# Fitting a minibinder to a biotin-requiring enzyme

The target, a biotin-requiring enzyme from Bacteroidia (possibly one domain of it), presents beta strands and loops where hydrophobic side chains mingle with polar and charged ones. The chemical problem is to cover this surface while compensating polar groups for the water they lose.

Target sequence: MKMMVQNGKINKTVKVIEKEGDIFKVSINNKVYELDVVKAAEGVYSILYKGRSIGMEMIESGEAGNYKVNTLHNYFELKVIPAILSSTNGNAKKLKNLLVKAPMSGKIVKLKVKKGDTVEAGTPLIVLSAMKMENEITSEIAGTVEKIDVSEESLVKEGQSLIHIKSN

Starting 76-residue binder: NPPFLLKPGSPSPLKETEPTDDPNLVDIHAGFRSNPGLSIYRFDRRTRTFTLLSGEPPKDPRELDVFRENMRRRFQ

Computed backbone of the complex, before any changes:
């Protein structure tokens, strides 16, 4: 599951990689965190990370996806947007290439697009097999597939160029 | 404006923990609803006991009970 979390003008891309019981493995701007998250009461949560426990209140406020989060020392107003909806950024005439890179080393199992295809944010592009898991790599923008640097069965390294997308 | 978003329901305090040099001791900074300032408790994981290091206990004793139960559960 992938989403954008906004705090004013600051945007974070959040991906839930795995959940097992109370343990969440998440990616925040491509950095992986393992969090123990417990709901202590309605609207009250506790997060344990690297031996530190942080309590918080979180309520939905106003429109769906808008949250107020209060901790001992900080207060946040957040907007949570599914990654698909974030593709409409208003830069329709700006021509900008996006380079899609491998998030980890692995093997290309499936190419779901070809050169010339039109994609939207969230459109699946590639299935990458790493460490006995398949990872679906999606487009972050709406655009046209300009170039594909890999083929099925290719071995790739973390950070290796995969697909070039020309923004709409 | 009060420091808490949730008014009705459980008297659950806001808290953050800090490690100490001893892995069996953790310091807990607590904001109780009934108190104006912060309190700091030291929790001993071996004995499961709390020692007040700074500030005051909560004026509402239910807050202390909830605090102790929640912290014991998190640091089993």

Each trial mutates the template, the best binder so far. All structures and outcomes here are computed predictions, and real binding may differ.

## 1. Pro3Phe

Problem: Binder Pro3, in the N-terminal loop, hydrogen-bonds through its backbone to target Asn70. Could Pro3Phe weaken the interaction?

Solution: Yes, it is predicted to weaken it. The variant has no reliable pose, so contacts cannot explain why, though proline's rigidity may help shape the loop. Pro3 stays.

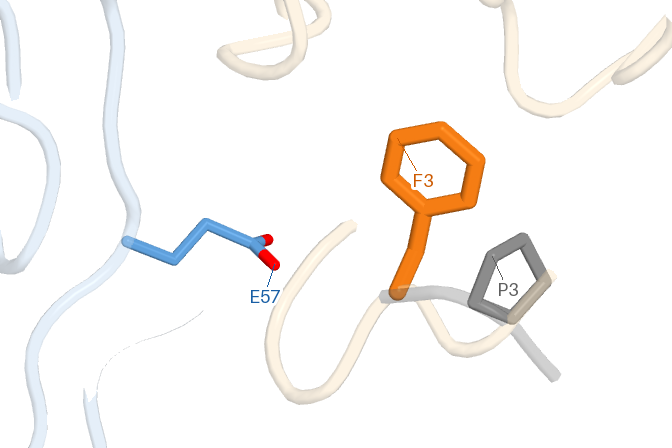
Pro3Phe laid onto the template's pose near target Glu57, with the old side chain gray, the new one orange and target residues blue. In every panel, a dashed line is a polar contact in that particular model; some don't hold up in repeat predictions, and the text doesn't count them.

## 2. Lys15Tyr

Problem: Lys15, in the binder's first strand, pairs backbone to backbone with target Gly55. What happens to affinity when Lys15Tyr is introduced?

Solution: Predicted affinity rises sharply. Tyrosine keeps the pairing, lies against target Ser53, Ile54 and Gly55, and hydrogen-bonds to Ser46 and Ser53. Its ring probably suits the flat surface that glycine leaves open, while its hydroxyl reaches the serines. This variant becomes the template.

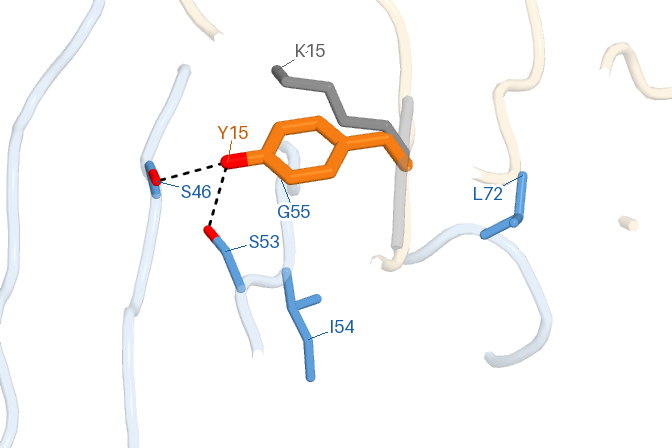
Lys15Tyr beside target Ser46, Ser53, Ile54 and Gly55.

## 3. Arg74Leu

Problem: Arg74, in the binder's helix, forms a salt bridge with target Asp36, hydrogen-bonds to Asp36 and Ser46, and touches Val38 and Leu48. Tag Arg74Leu as better, worse or a tie.

Solution: Worse, by prediction. Leucine touches only target Ser53, which binder Phe75 no longer reaches. Losing arginine's charge and hydrogen bonds is the likely cost. Arg74 stays.

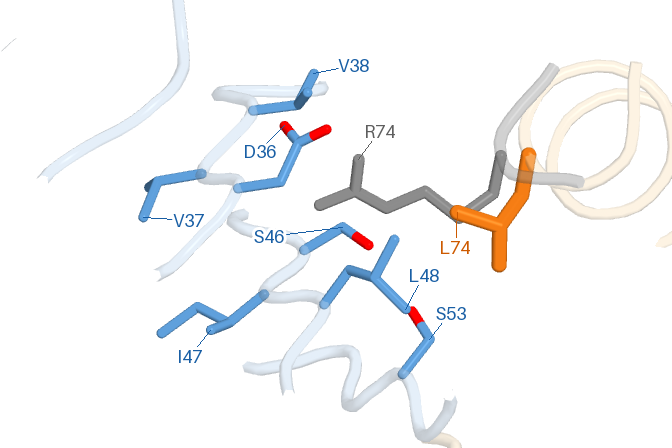
Arg74Leu near target Asp36, Ser46 and Ser53.

## 4. Pro2Tyr

Problem: Binder loop residue Pro2 rests against target Tyr75. Predict the direction in which Pro2Tyr shifts affinity.

Solution: Neither direction; expected affinity is about the same. Tyrosine meets the same partner, and its larger ring apparently adds little. The template stands.

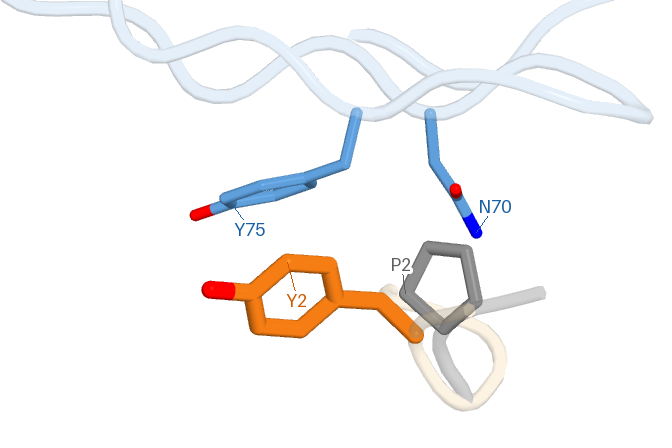
Pro2Tyr near target Asn70 and Tyr75.

## 5. Leu14Glu and Glu18Tyr

Problem: In the binder's first strand, Leu14 nestles among target Met56, Glu57, Asn70, Thr71 and Leu72, while Glu18 grazes target Arg52. True or false: Leu14Glu with Glu18Tyr changes binding very little.

Solution: False; predicted binding deteriorates greatly. No dependable pose emerges. Burying a carboxylate in leucine's partly hydrophobic niche is a plausible cause, but the two effects cannot be separated. Neither mutation is kept.

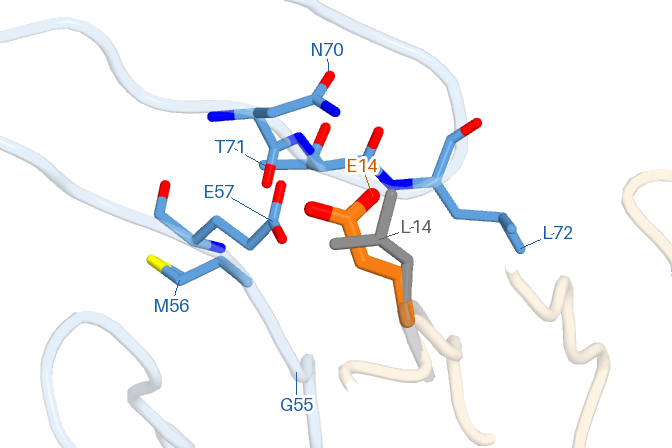
Leu14Glu laid onto the template's pose near target Met56, Glu57 and Leu72.

## 6. Leu6Trp, Leu38Ala and Arg74Lys

Problem: In the binder's loops, Leu6 contacts target Gly43 and Glu57, and Leu38 contacts target Leu72. Binder Arg74 pairs with target Asp36. Could Leu6Trp, Leu38Ala and Arg74Lys together weaken the interaction?

Solution: Yes, a large loss is predicted. The pose shifts, and Trp6 and Ala38 only skim the target. Lys74 hydrogen-bonds to target Ser46 and Ser53 but lacks the salt bridge, despite keeping the charge. Any of these losses may contribute. The template stands.

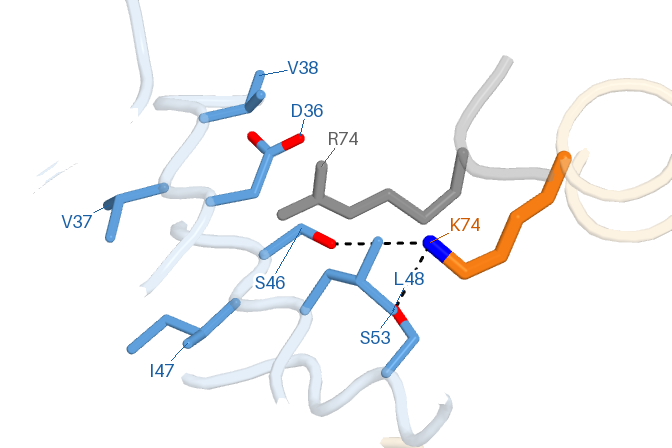
Arg74Lys near target Asp36, Ser46 and Ser53.

## 7. Ser12Phe and Ala30Tyr

Problem: Binder loop residue Ser12 touches target Val44, and Ala30, in the binder's second strand, brushes target Leu72. What happens to affinity with Ser12Phe and Ala30Tyr?

Solution: Computed affinity falls. Phe12 meets target Ala40 and Ser46, while Tyr30 remains marginal. Binder Thr17 and Arg74 lose some packing, suggesting that the added bulk disturbs the fit elsewhere. Both mutations are dropped.

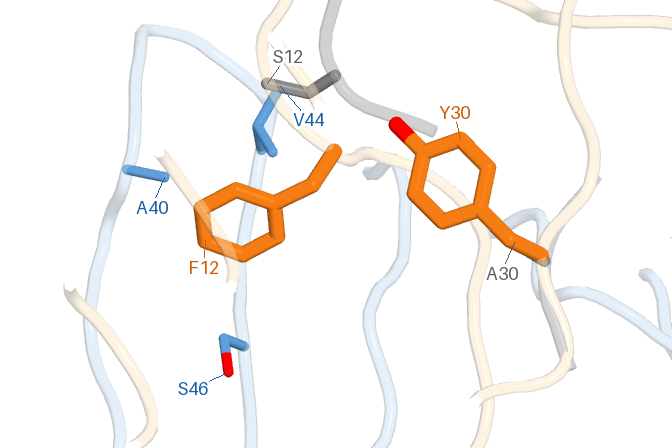
Ser12Phe and Ala30Tyr with target Ala40, Val44 and Ser46.

## 8. Phe4Arg

Problem: Binder loop residue Phe4 lies against target Glu57. Is Phe4Arg better, worse or a tie?

Solution: A predicted tie. Arginine adds a salt bridge to Glu57, but binder Leu6 loses its backbone hydrogen bond to that residue. The changes may cancel, and exposed salt bridges often contribute little. Phe4 stays.

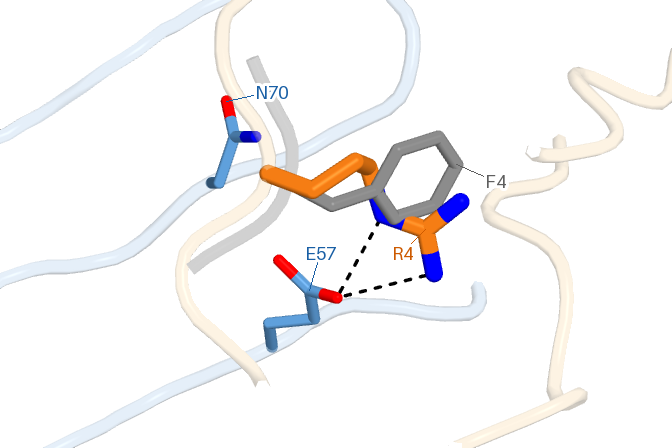
Phe4Arg near target Glu57 and Asn70.

## 9. Ala30Val

Problem: Binder Ala30 sits just within reach of target Leu72. Which way does Ala30Val shift affinity?

Solution: Neither way; modelled affinity hardly moves. Valine also only brushes Leu72, so it probably buries little extra surface. Ala30 stays.

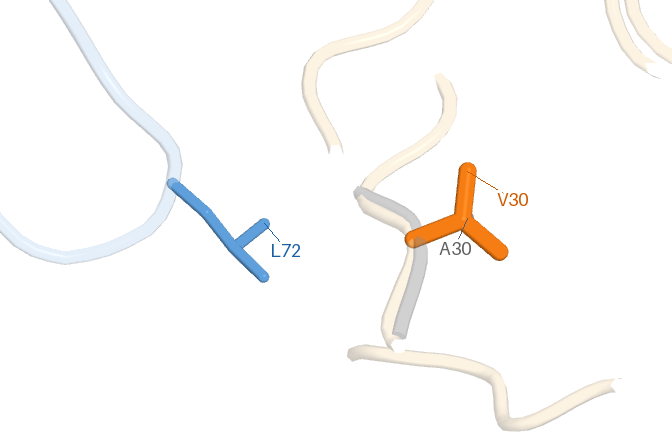
Ala30Val near target Leu72.

## 10. Arg62Lys and Leu64Gln

Problem: Binder helix residues Arg62 and Leu64 make no lasting contact with the target. True or false: Arg62Lys with Leu64Gln changes binding very little.

Solution: False; predicted binding improves. Neither new residue steadily touches the target, so contacts do not explain the gain. Both mutations enter the template.

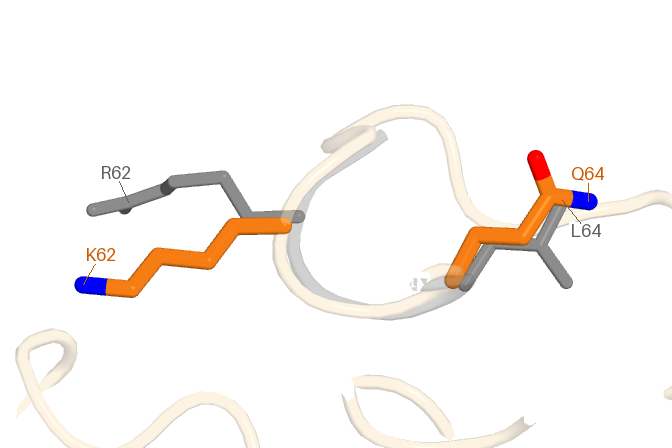
Arg62Lys and Leu64Gln, with no target residue close enough to draw.

## 11. Phe4Val, Ala30Ile and Arg74His

Problem: Binder Phe4 touches target Glu57, Ala30 grazes target Leu72, and Arg74 bonds to target Asp36 and Ser46. Could Phe4Val, Ala30Ile and Arg74His weaken the interaction?

Solution: Yes, they are expected to weaken it greatly. Val4's backbone hydrogen-bonds to target Asn70, and Ile30 stays peripheral. His74 settles against target Ser46, Ile47, Leu48 and Ser53 without reaching Asp36. That lost salt bridge is a likely contributor, as in trial 3, though it is not isolated here. The template stands.

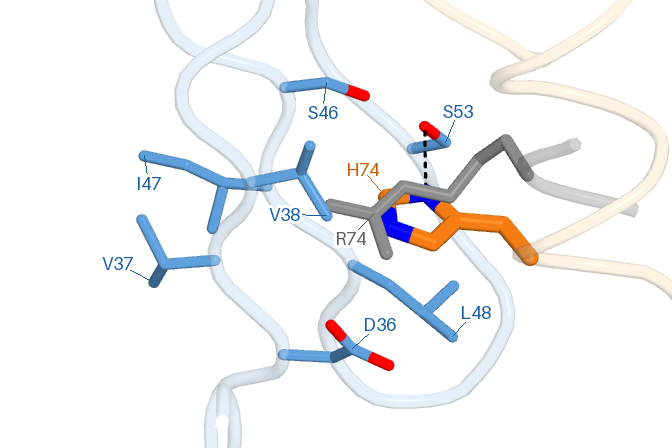
Arg74His near target Asp36, Ser46, Leu48 and Ser53.

## 12. Pro13Phe

Problem: Pro13, in the binder's first strand, has no consistent target partner. What happens to affinity when Pro13Phe is introduced?

Solution: Predicted affinity holds steady. The ring covers target Ala40 and Val44, but salt bridges from binder Glu18 to target Arg52 and from binder Arg33 to target Glu57 disappear. Gains and losses may balance. The template is unchanged.

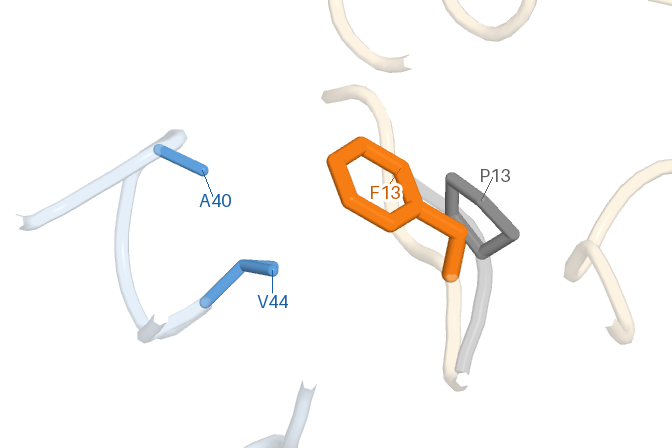
Pro13Phe beside target Ala40 and Val44.

## 13. Leu14Val

Problem: Binder Leu14 contacts target Met56, Glu57, Asn70, Thr71 and Leu72. Tag Leu14Val as better, worse or a tie.

Solution: Worse, as modelled. Valine keeps target Met56, Thr71 and Leu72 but loses Glu57 and Asn70. In this template, the shorter side chain seems to underfill the niche. The mutation is set aside.

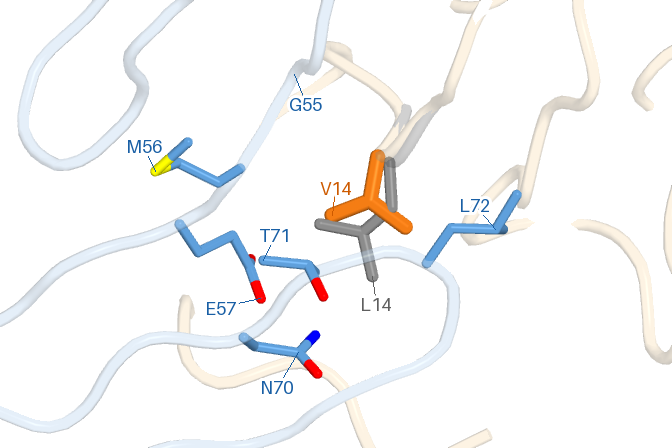
Leu14Val among target Met56, Glu57, Asn70, Thr71 and Leu72.

## 14. Leu14Val, Tyr15Lys and Pro61Lys

Problem: Binder Leu14 fills that same niche, Tyr15 bonds to target Ser46 and Ser53, and Pro61, in the binder's helix, has no steady partner. Predict how Leu14Val, Tyr15Lys and Pro61Lys shift affinity.

Solution: Downward; predicted affinity drops steeply. Val14 touches only target Thr71 and Leu72, Lys15 keeps just the backbone pairing, and Lys61 gains no partner. Given trial 2, removing tyrosine probably accounts for much of the drop. The template stands.

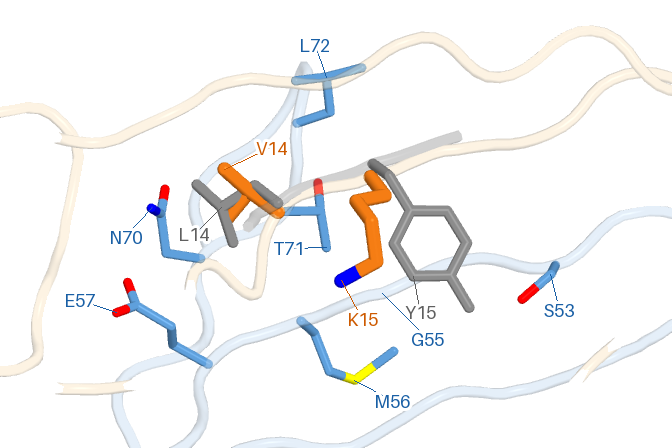
Leu14Val and Tyr15Lys near target Ser53, Gly55, Met56 and Leu72.

## 15. Leu14Val and Glu18Phe

Problem: Binder Leu14 sits by target Met56 and Leu72, and in this template binder Glu18 forms a salt bridge with target Arg52. True or false: Leu14Val with Glu18Phe changes binding very little.

Solution: False; computed binding deteriorates. Valine again loses reach, and Phe18 merely skims Arg52. Since Leu14Val alone is also unfavorable, the salt bridge's worth remains unclear. The template is unchanged.

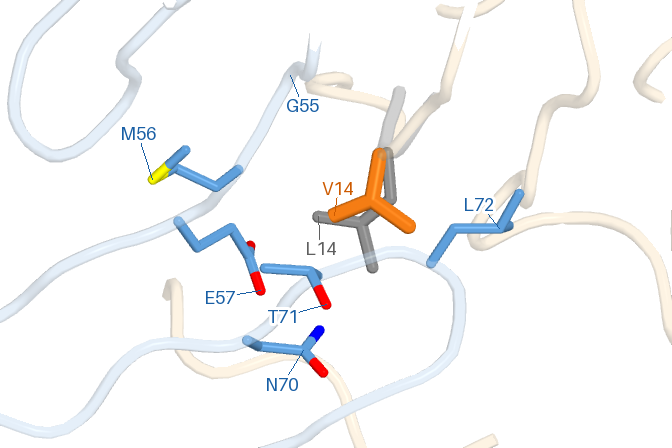
Leu14Val near target Met56, Thr71 and Leu72.

## 16. Pro13Phe, Leu14Val and Arg68Met

Problem: Binder Pro13 and helix residue Arg68 lack steady target contacts, while Leu14 occupies the niche by target Met56. Could Pro13Phe, Leu14Val and Arg68Met weaken the interaction?

Solution: Unlikely; they are predicted to strengthen it. Phe13 covers target Ala40 and Val44, Val14 touches target Met56, Thr71 and Leu72, and Met68 has no steady partner. Binder Arg73 gains a salt bridge to target Asp22. Alone, Pro13Phe ties and Leu14Val loses, so the neighbors may fit better together, or Met68 may help indirectly. All three enter the template.

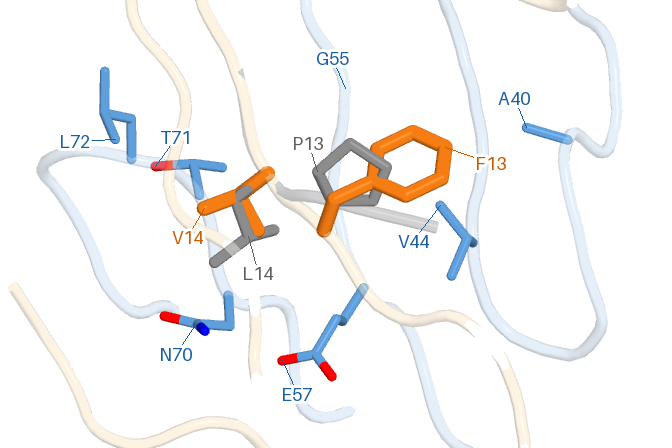
Leu14Val and Pro13Phe near target Ala40, Val44 and Leu72, with the old binder laid onto the new pose.

## 17. Tyr15Phe and Pro19Asp

Problem: In the binder's first strand, Tyr15 hydrogen-bonds to target Ser46 and Ser53, and Pro19 rests on target Arg52. What happens to affinity with Tyr15Phe and Pro19Asp?

Solution: Expected affinity falls. Phe15 preserves the packing and backbone pairing but loses the bonds to the serines. Asp19 scarcely reaches Arg52, despite their opposite charges. Either loss could be responsible, and neither mutation is kept.

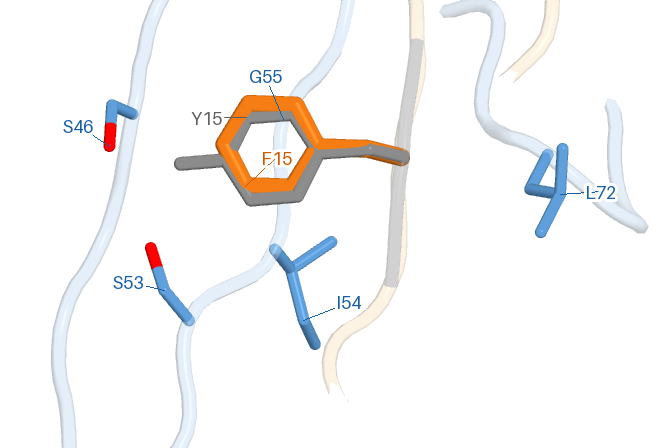
Tyr15Phe beside target Ser46, Ser53, Ile54 and Gly55.

## What this target wants from a binder

The best design comes from trial 16 and is predicted to bind far better than the start, with a confidently modelled interface. It carries Pro13Phe, Leu14Val, Lys15Tyr, Arg62Lys, Leu64Gln and Arg68Met.

Final sequence: NPPFLLKPGSPSFVYETEPTDDPNLVDIHAGFRSNPGLSIYRFDRRTRTFTLLSGEPPKDPKEQDVFMENMRRRFQ

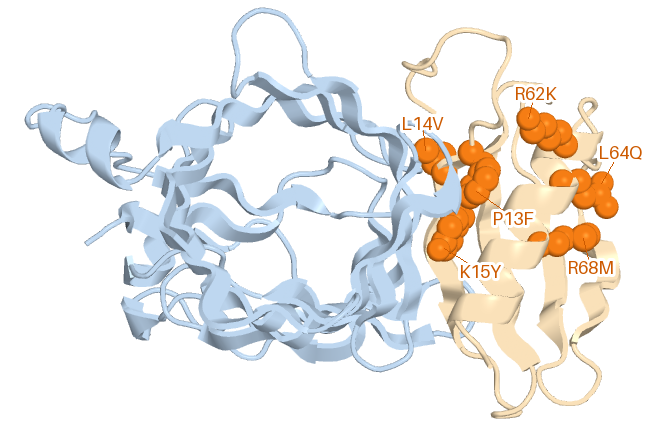
The final complex, with the target pale blue, the binder pale orange and side chains that differ from the start as orange spheres.

The predictions favor a binder strand whose positions 15 and 17 pair with the backbone of target Gly55 and Ser53. Tyrosine at 15 gives the clearest single gain, offering both a flat ring and a hydroxyl for the target's serines. Position 14 suits a hydrophobic side chain against target Met56 and Leu72: leucine, or valine when accompanied by binder Phe13 and Met68.

Beyond the strand, the predictions favor arginine at binder position 74, the only residue tried there that reaches target Asp36, and proline at 3, in the loop that lies along target Glu57 and Asn70. Binder Lys62 and Gln64 help as a pair for reasons the contacts leave open, while positions 2, 4 and 30 tolerate the single mutations tried.

They argue against removing binder Tyr15 or Arg74, shortening Leu14 on its own and, less certainly, placing a charge at 14 or large rings at 12 and 30 together.